Designing a minibinder against a mannose transporter subunit

A surface that mixes hydrocarbon with charge poses a chemical problem: a binder must cover the nonpolar side chains without stranding the polar groups beside them. Our target, PTS mannose transporter subunit IID from Propionibacteriaceae, offers such a surface, with leucine, isoleucine and methionine lying among basic and acidic residues. All structures and binding effects described here come from calculation, and none is an experimental measurement.

The target sequence is MTHLVIATHAHLADALRDAAGMLLGDVQGVSAVNFVPGQTVAELIAQYTQIVEDTPDTEVLFLVDLFGGSPYNAAVQFIAGRTGFDVVSGVNLPMLLETLIKRMRGVGLVDLVDVAEQGGSSGIRTYHEALARISSAEADADDDESF

The starting binder, 94 residues long, is DAADADAAAVEYDLRVLLRAYRRFRLSDDDFVDLALRVIISRRAYGGPVEIDSDGTVVPASPSAASSSYRYQFRSLDDSLAFALSFLEAARRLR

A model of the two together, with the target as the first chain:
């Protein structure tokens, strides 16, 4: 089972994990790393190191908030030259939920990266766009329904 | 596991899933994944859901007459067990 590390500015990582727990119930294999004022990239790498040492023989996917931010740079620096790691930026609640669901279904790291990217993107919808898709689906269902 | 899942909500969700099963010719694994998403989305939205033309679970139209029921499973494993019960029901009705 791939271990997830949510690493963000401020306490967003804890909040995302809490929200996932609210919606999915108890979830395991998720670490939250908060990057708060006064911390450094070296301290982030030390935290990542400890998490990975506590999850031996486990692939790890980093879900970070900002591309090129300190949580991202620490993750990229930490995993450089290693296998069994990857990083996805732009973490949001849809991304986390889809990744957790697919991980439970046995999806491994390489495909979980795609799941995270697609889940994060697909969860961003405008009201009018979503309403149009619902109307089209209802029309198709009515045409197909015989009872 | 709320003592009584709202039978109307469960029946509504089964109909939604059956239509998608047939329309998209889902494998049994894809059906279970979709059922999980229906369960989780109903919990998140607090109301009925539909499957759009891309196969995505979305809130149902505000005019849809249905229960505001939320599934309240304690774990993702319990949600999976319930999703498997939807698959068994769908197989009998296919």
């Amino acid at each position: 089972m791939t271990h997830l590390v949510i690493a963000t500015h401020a306490h967003l990582a804890d909040a995302l994990r809490d929200a996932a727990g609210m919606l999915l119930g108890d979830v395991q294999g998720v670490s939250a790393v908060n990057f708060v004022p006064g911390q450094t990239v070296a301290e982030l790498i030390a935290q990542y190191t400890q998490i990975v040492e506590d999850t031996p023989d486990t692939e790890v996917l980093f879900l970070v908030d900002l591309f090129g931010g300190s949580p991202y740079n620490a993750a990229v620096q930490f995993i450089a030259g290693r296998t069994g790691f990857d990083v996805v930026s732009g973490v949001n609640l849809p991304m986390l939920l889809e990744t957790l669901i697919k991980r439970m279904r046995g999806v491994g790291l390489v495909d979980l990266v795609d799941v995270a990217e697609q889940g994060g993107s697909s969860g961003i919808r405008t009201y009018h766009e979503a309403l149009a898709r619902i109307s089209s689906a209802e029309a198709d269902a009515d045409d197909d329904e015989s009872f | 596991d709320a003592a009584d899942a709202d039978a109307a909500a469960v029946e509504y969700d089964l109909r939604v899933l059956l239509r998608a099963y047939r329309r998209f010719r889902l494998s049994d694994d894809d059906f279970v994944d979709l059922a999980l998403r229906v369960i989780i989305s109903r919990r998140a939205y607090g109301g009925p859901v539909e499957i759009d033309s891309d196969g995505t679970v979305v809130p149902a139209s505000p005019s849809a007459a249905s229960s505001s029921y939320r599934y309240q499973f304690r774990s993702l494993d319990d949600s999976l067990a319930f999703a498997l019960s939807f698959l068994e029901a769908a197989r009998r009705l296919r």

In the starting model, the binder's second helix lays V32, L36 and I40 against the target, while its D29, D33 and R37 form salt bridges with target R105, K102 and E98. Binder L76 and L80, in the third helix, touch target M104, and binder D52 and D54 pair with target R125 and R133. Each mutant is built on, and compared with, the best design so far, called the reference. Mutations always refer to the binder.

L80I is predicted to bind more weakly. The leucine rests against target M104, whereas the mutant yields no reliable bound structure. Isoleucine branches closer to the backbone and may fit this helical position less well, though there are no new contacts to test that idea against.

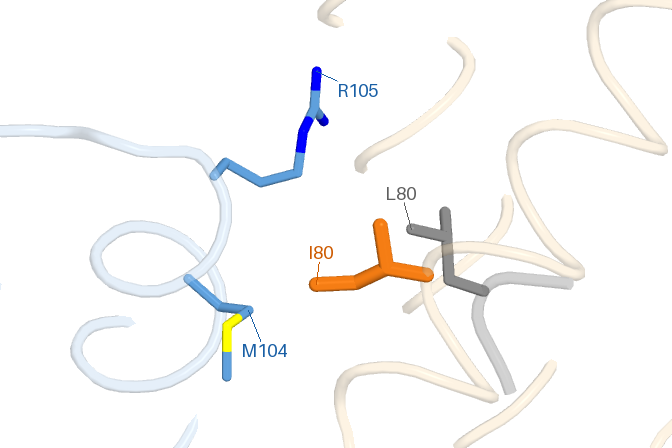
L80I near target M104 and R105, with the old side chain gray, the new one orange and target residues blue. The close-ups each come from a single predicted structure, whose polar contacts are dashed; the text follows the consensus of the predictions, so the two can differ.

L76V leaves predicted affinity about unchanged. Leucine makes a backbone hydrogen bond with target L24 and contacts L24, I101 and M104. Valine loses that bond and I101 but reaches V27, while binder D33 and L36 pick up I101, which may compensate.

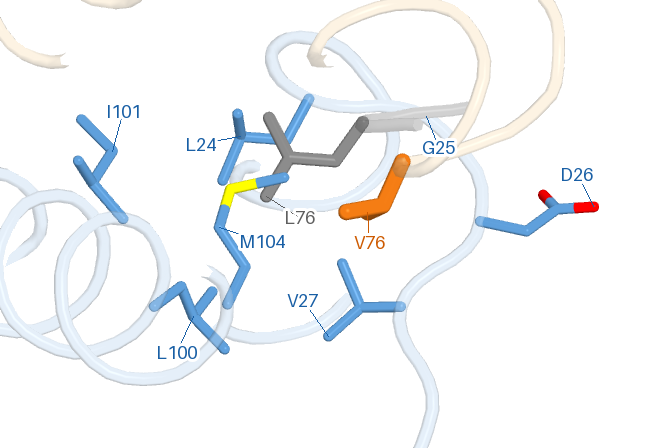
L76V beside target L24, V27, I101 and M104.

V32I/S53D is computed to be neutral. Isoleucine leans on target R105 just as valine does. In a binder loop, S53 only grazes target R133, and the aspartate finds no lasting partner, so the interface gains little.

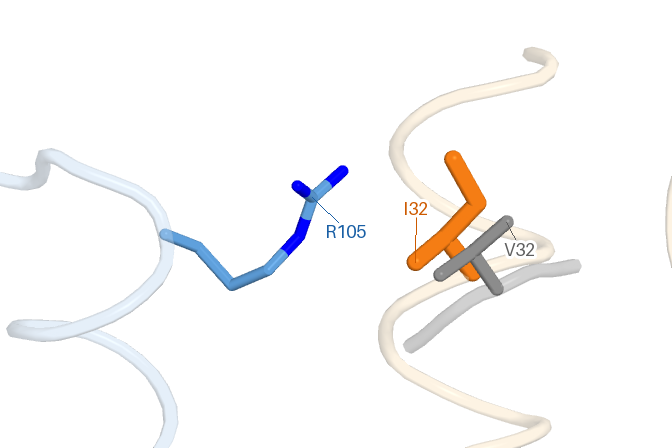
V32I beside target R105.

T56R/S79A is favored by the calculation and becomes the reference. On the second strand, threonine's hydrogen bond to target R125 gives way to an arginine lying against S122 and R125, close to the like charges of R125 and R133. Position 79, in the third helix, has no steady target contact either way, and binder F73 gains contact with target L24. These changes do not clearly explain the gain, and neither mutation is tested alone.

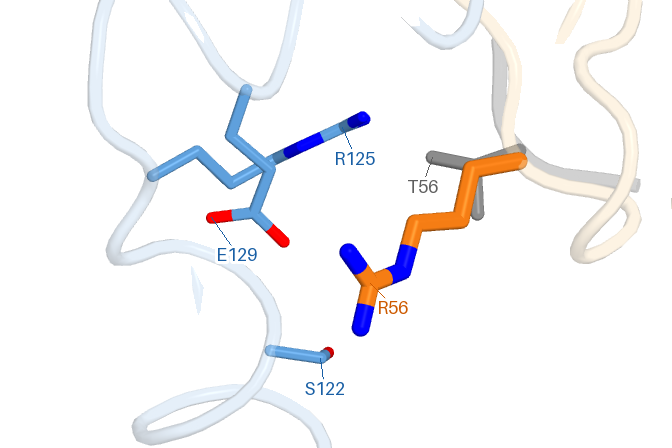
T56R near target S122, R125 and E129.

R74Y is predicted to be tolerated, with no clear gain. This loop position hydrogen-bonds to target D26 backbone to backbone, which tyrosine does as readily as arginine. Binder R19 also loses contact with target D144, at no evident cost.

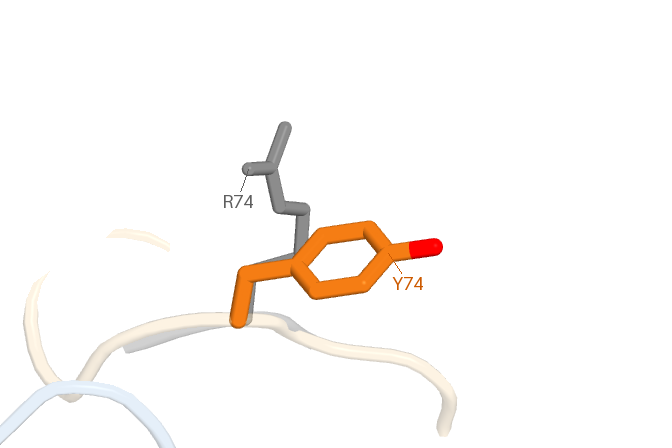
R74Y, with no target residue near enough to be drawn.

R19Q/L36H/S61N is predicted to be severely damaging, and no dependable bound structure emerges. In the reference, binder R19 in the first helix pairs with target E145, L36 covers M104 and R105, and loop residue S61 hydrogen-bonds through backbone to E138. A polar histidine at the nonpolar contact is a plausible cause, but so is the lost arginine charge.

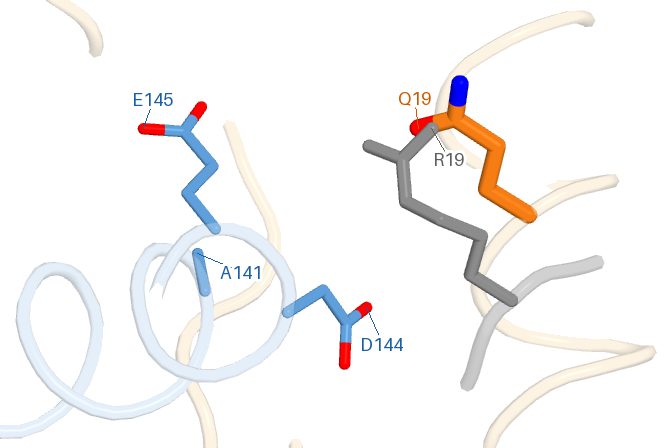
R19Q near target A141, D144 and E145.

With R23M/R37E/S61N, predicted affinity hardly moves. Binder R23, in the first helix, gives up its salt bridge to target D140, and R37 gives up its bridge to E98, with neither replacement keeping a steady contact. N61 merely brushes target E138, and binder D52 loses target R125. These bridges seem dispensable here, although removing the repulsion between R37 and target K102 may offset some loss. S61N also looks a less likely cause of the previous mutant's decline.

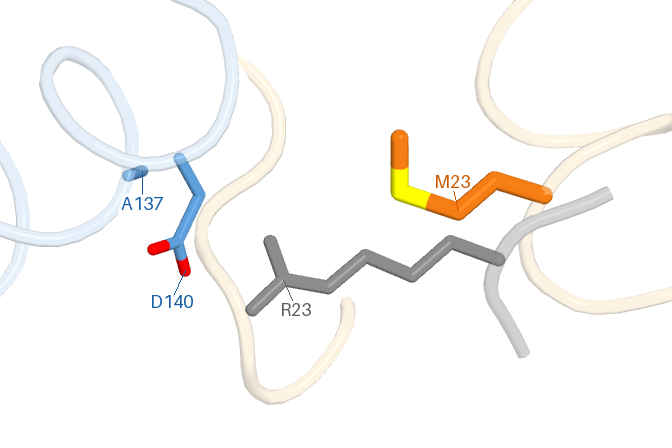
R23M near target A137 and D140.

Predicted affinity increases with L76E, which is carried forward. In the reference, leucine contacts target L24, L100, I101 and M104. Glutamate retains M104, adds V27, forms main-chain hydrogen bonds with L24 and D26, and bonds to the backbone of Q28. Binder D33 and L36 also settle against target I101. Since valine brings no gain here, the likely advantage is a side chain whose methylenes can touch hydrocarbon while its tip engages the polar target loop.

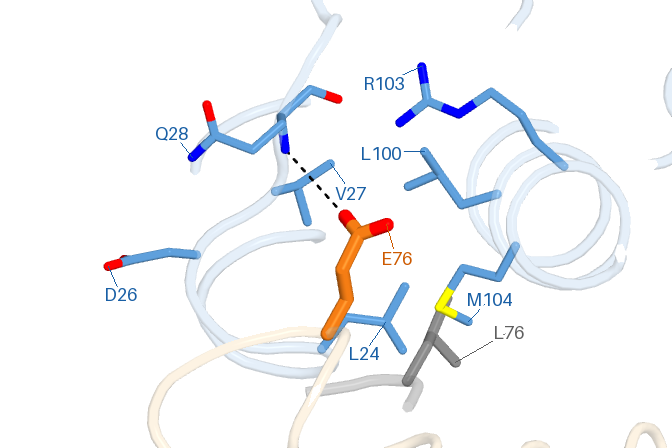
L76E among target L24, D26, V27, Q28, R103 and M104.

R37H/I40E/E76M is strongly disfavored by the calculation. H37 replaces the salt bridge to target E98 with a hydrogen bond. E40 loses isoleucine's contacts with target L24 and I101 and puts a carboxylate against L23 and L97. M76 makes nonpolar contacts but forfeits the hydrogen bonds to the target loop. Both a poorly solvated charge and those lost bonds could be costly, and this mutant cannot separate them.

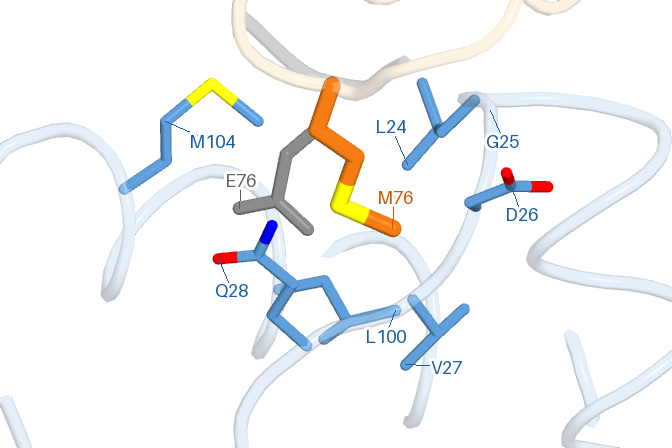
E76M beside target L24, D26, V27, Q28, L100 and M104.

Predicted affinity decreases with D29I/S53M. Isoleucine still touches target R105 but cannot form the aspartate's salt bridge, and binder V32 loses R105 too. M53 only skims target R133, S136 and D140. The weaker hold on R105 is the likelier explanation, though the methionine may contribute.

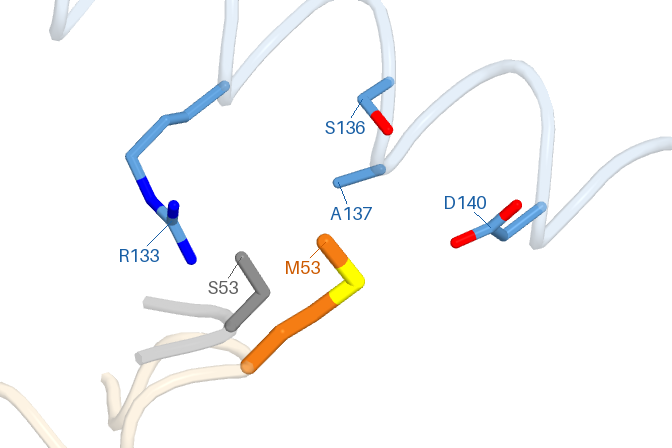
S53M near target R133, S136, A137 and D140.

S53E is computed to make little difference. Glutamate forms a salt bridge with target R133, which serine scarcely reaches, while binder E76 loses its hydrogen bond to target Q28. The two may cancel, or the new ion pair may be worth little in competition with water.

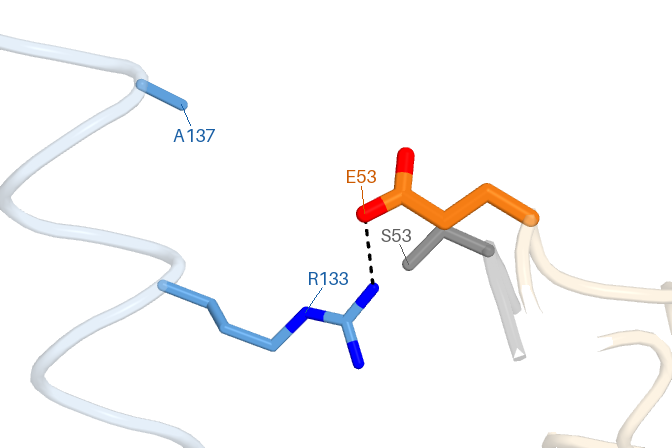
S53E near target R133 and A137.

R37N/R43K/F73I is computed to be unfavorable. N37 keeps a hydrogen bond to target E98 in place of the salt bridge. K43, in the second helix, preserves arginine's bond to the target M22 backbone and its contact with L23. In the loop, I73 keeps target L24 but loses L23. Binder S75 gains a backbone bond to target L24, while E76 loses one to D26. A shifted loop may matter, but no single cause stands out.

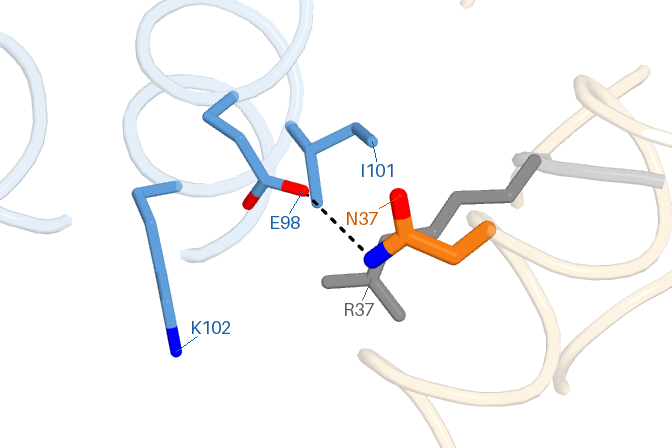
R37N near target E98, I101 and K102.

V58I has essentially no effect on predicted affinity. On the second strand, valine has only a glancing contact with target R125, whereas isoleucine lies against R133 and I134. Added contact in this region apparently counts for little.

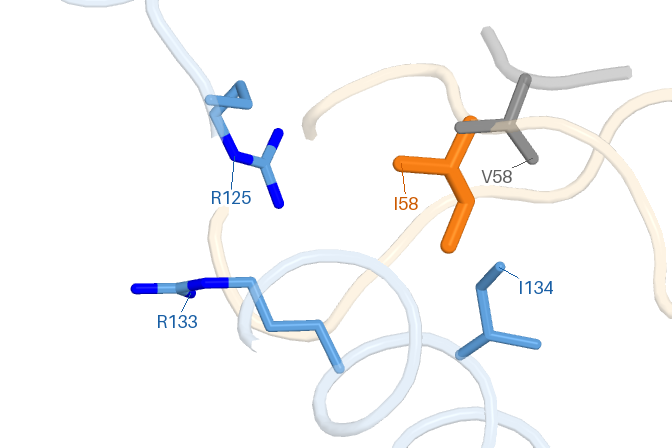
V58I near target R125, R133 and I134.

A2L/V58I/F73L is predicted to be advantageous and becomes the reference. Position 2, near the binder's N terminus, stays clear of the target, and I58 only brushes target R125. L73 keeps target L24 and releases L23, while binder S75 gains target D26 and binder D52 pairs with target R133. Leucine may seat the loop better, but isoleucine makes the same contact in a disfavored mutant, so the contacts do not settle it. V58I is neutral alone, which points to the other mutations or to the combination.

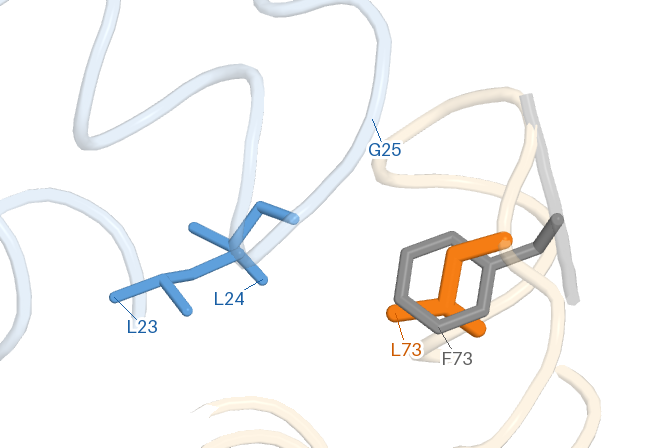
F73L beside target L23, L24 and G25.

R43H is predicted to bind far more weakly. Arginine hydrogen-bonds to the backbone of target M22 and L23 and lies along L23. Histidine retains only the M22 bond, and binder S75 loses target D26. These target residues end a helix, where exposed carbonyls suit a long, positively charged donor. Histidine, shorter and mostly neutral, probably caps them poorly.

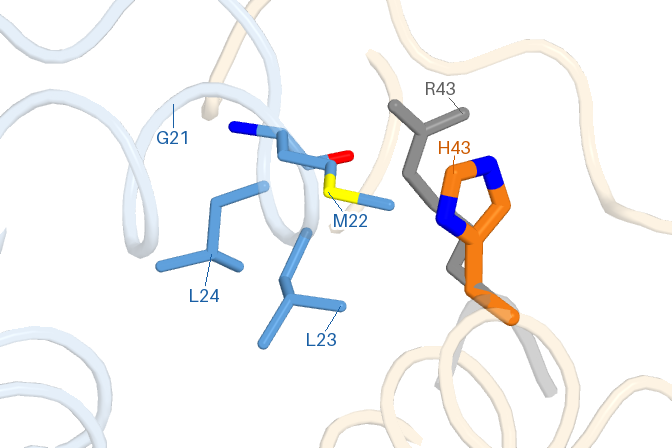
R43H beside target G21, M22, L23 and L24.

Y45N/D77S is predicted to be tolerated without benefit. These positions, in the second and third helices, make no steady target contact before or after. Binder R43 loses its bond to target L23, suggesting that this bond alone does not account for the histidine result.

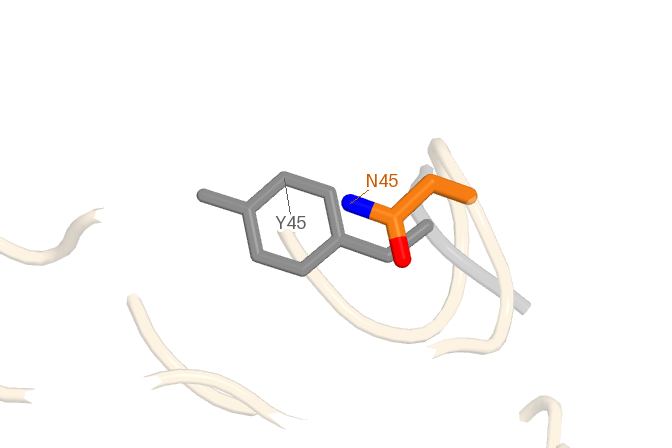
Y45N, with no target residue close enough to be shown.

The best design overall carries A2L/T56R/V58I/F73L/L76E/S79A. It is predicted to bind far more tightly than the starting binder, with a confidently modelled interface in which binder E76 also forms a salt bridge with target R103.

Its sequence is DLADADAAAVEYDLRVLLRAYRRFRLSDDDFVDLALRVIISRRAYGGPVEIDSDGRVIPASPSAASSSYRYQLRSEDDALAFALSFLEAARRLR

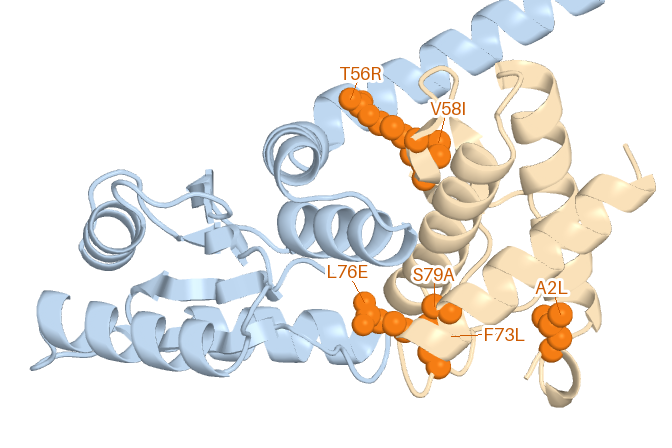
The final complex, with the target pale blue, the binder pale orange and side chains that differ from the start as orange spheres.

For this target, the predictions favor a nonpolar center with well-placed polar groups at its edge. Binder L36, I40 and L73 cover the patch formed by target L23, L24 and I101. The clearest single-mutation evidence supports glutamate at binder position 76, against the target loop from L24 to Q28, and arginine at 43, capping the helix end at target M22 and L23. Position 74 contributes through its backbone and accepts either side chain tried. Binder D29 and D33 supply negative charge to target R105 and K102, and D52 and D54 to R125 and R133, although extra charge at 53 or bulk at 58 brings no computed gain by itself.

The predictions argue against histidine at binder position 43 and isoleucine at 80. They also suggest avoiding polar side chains at 36 and 40 and keeping the acid at 29, with less certainty because those changes appear only alongside others.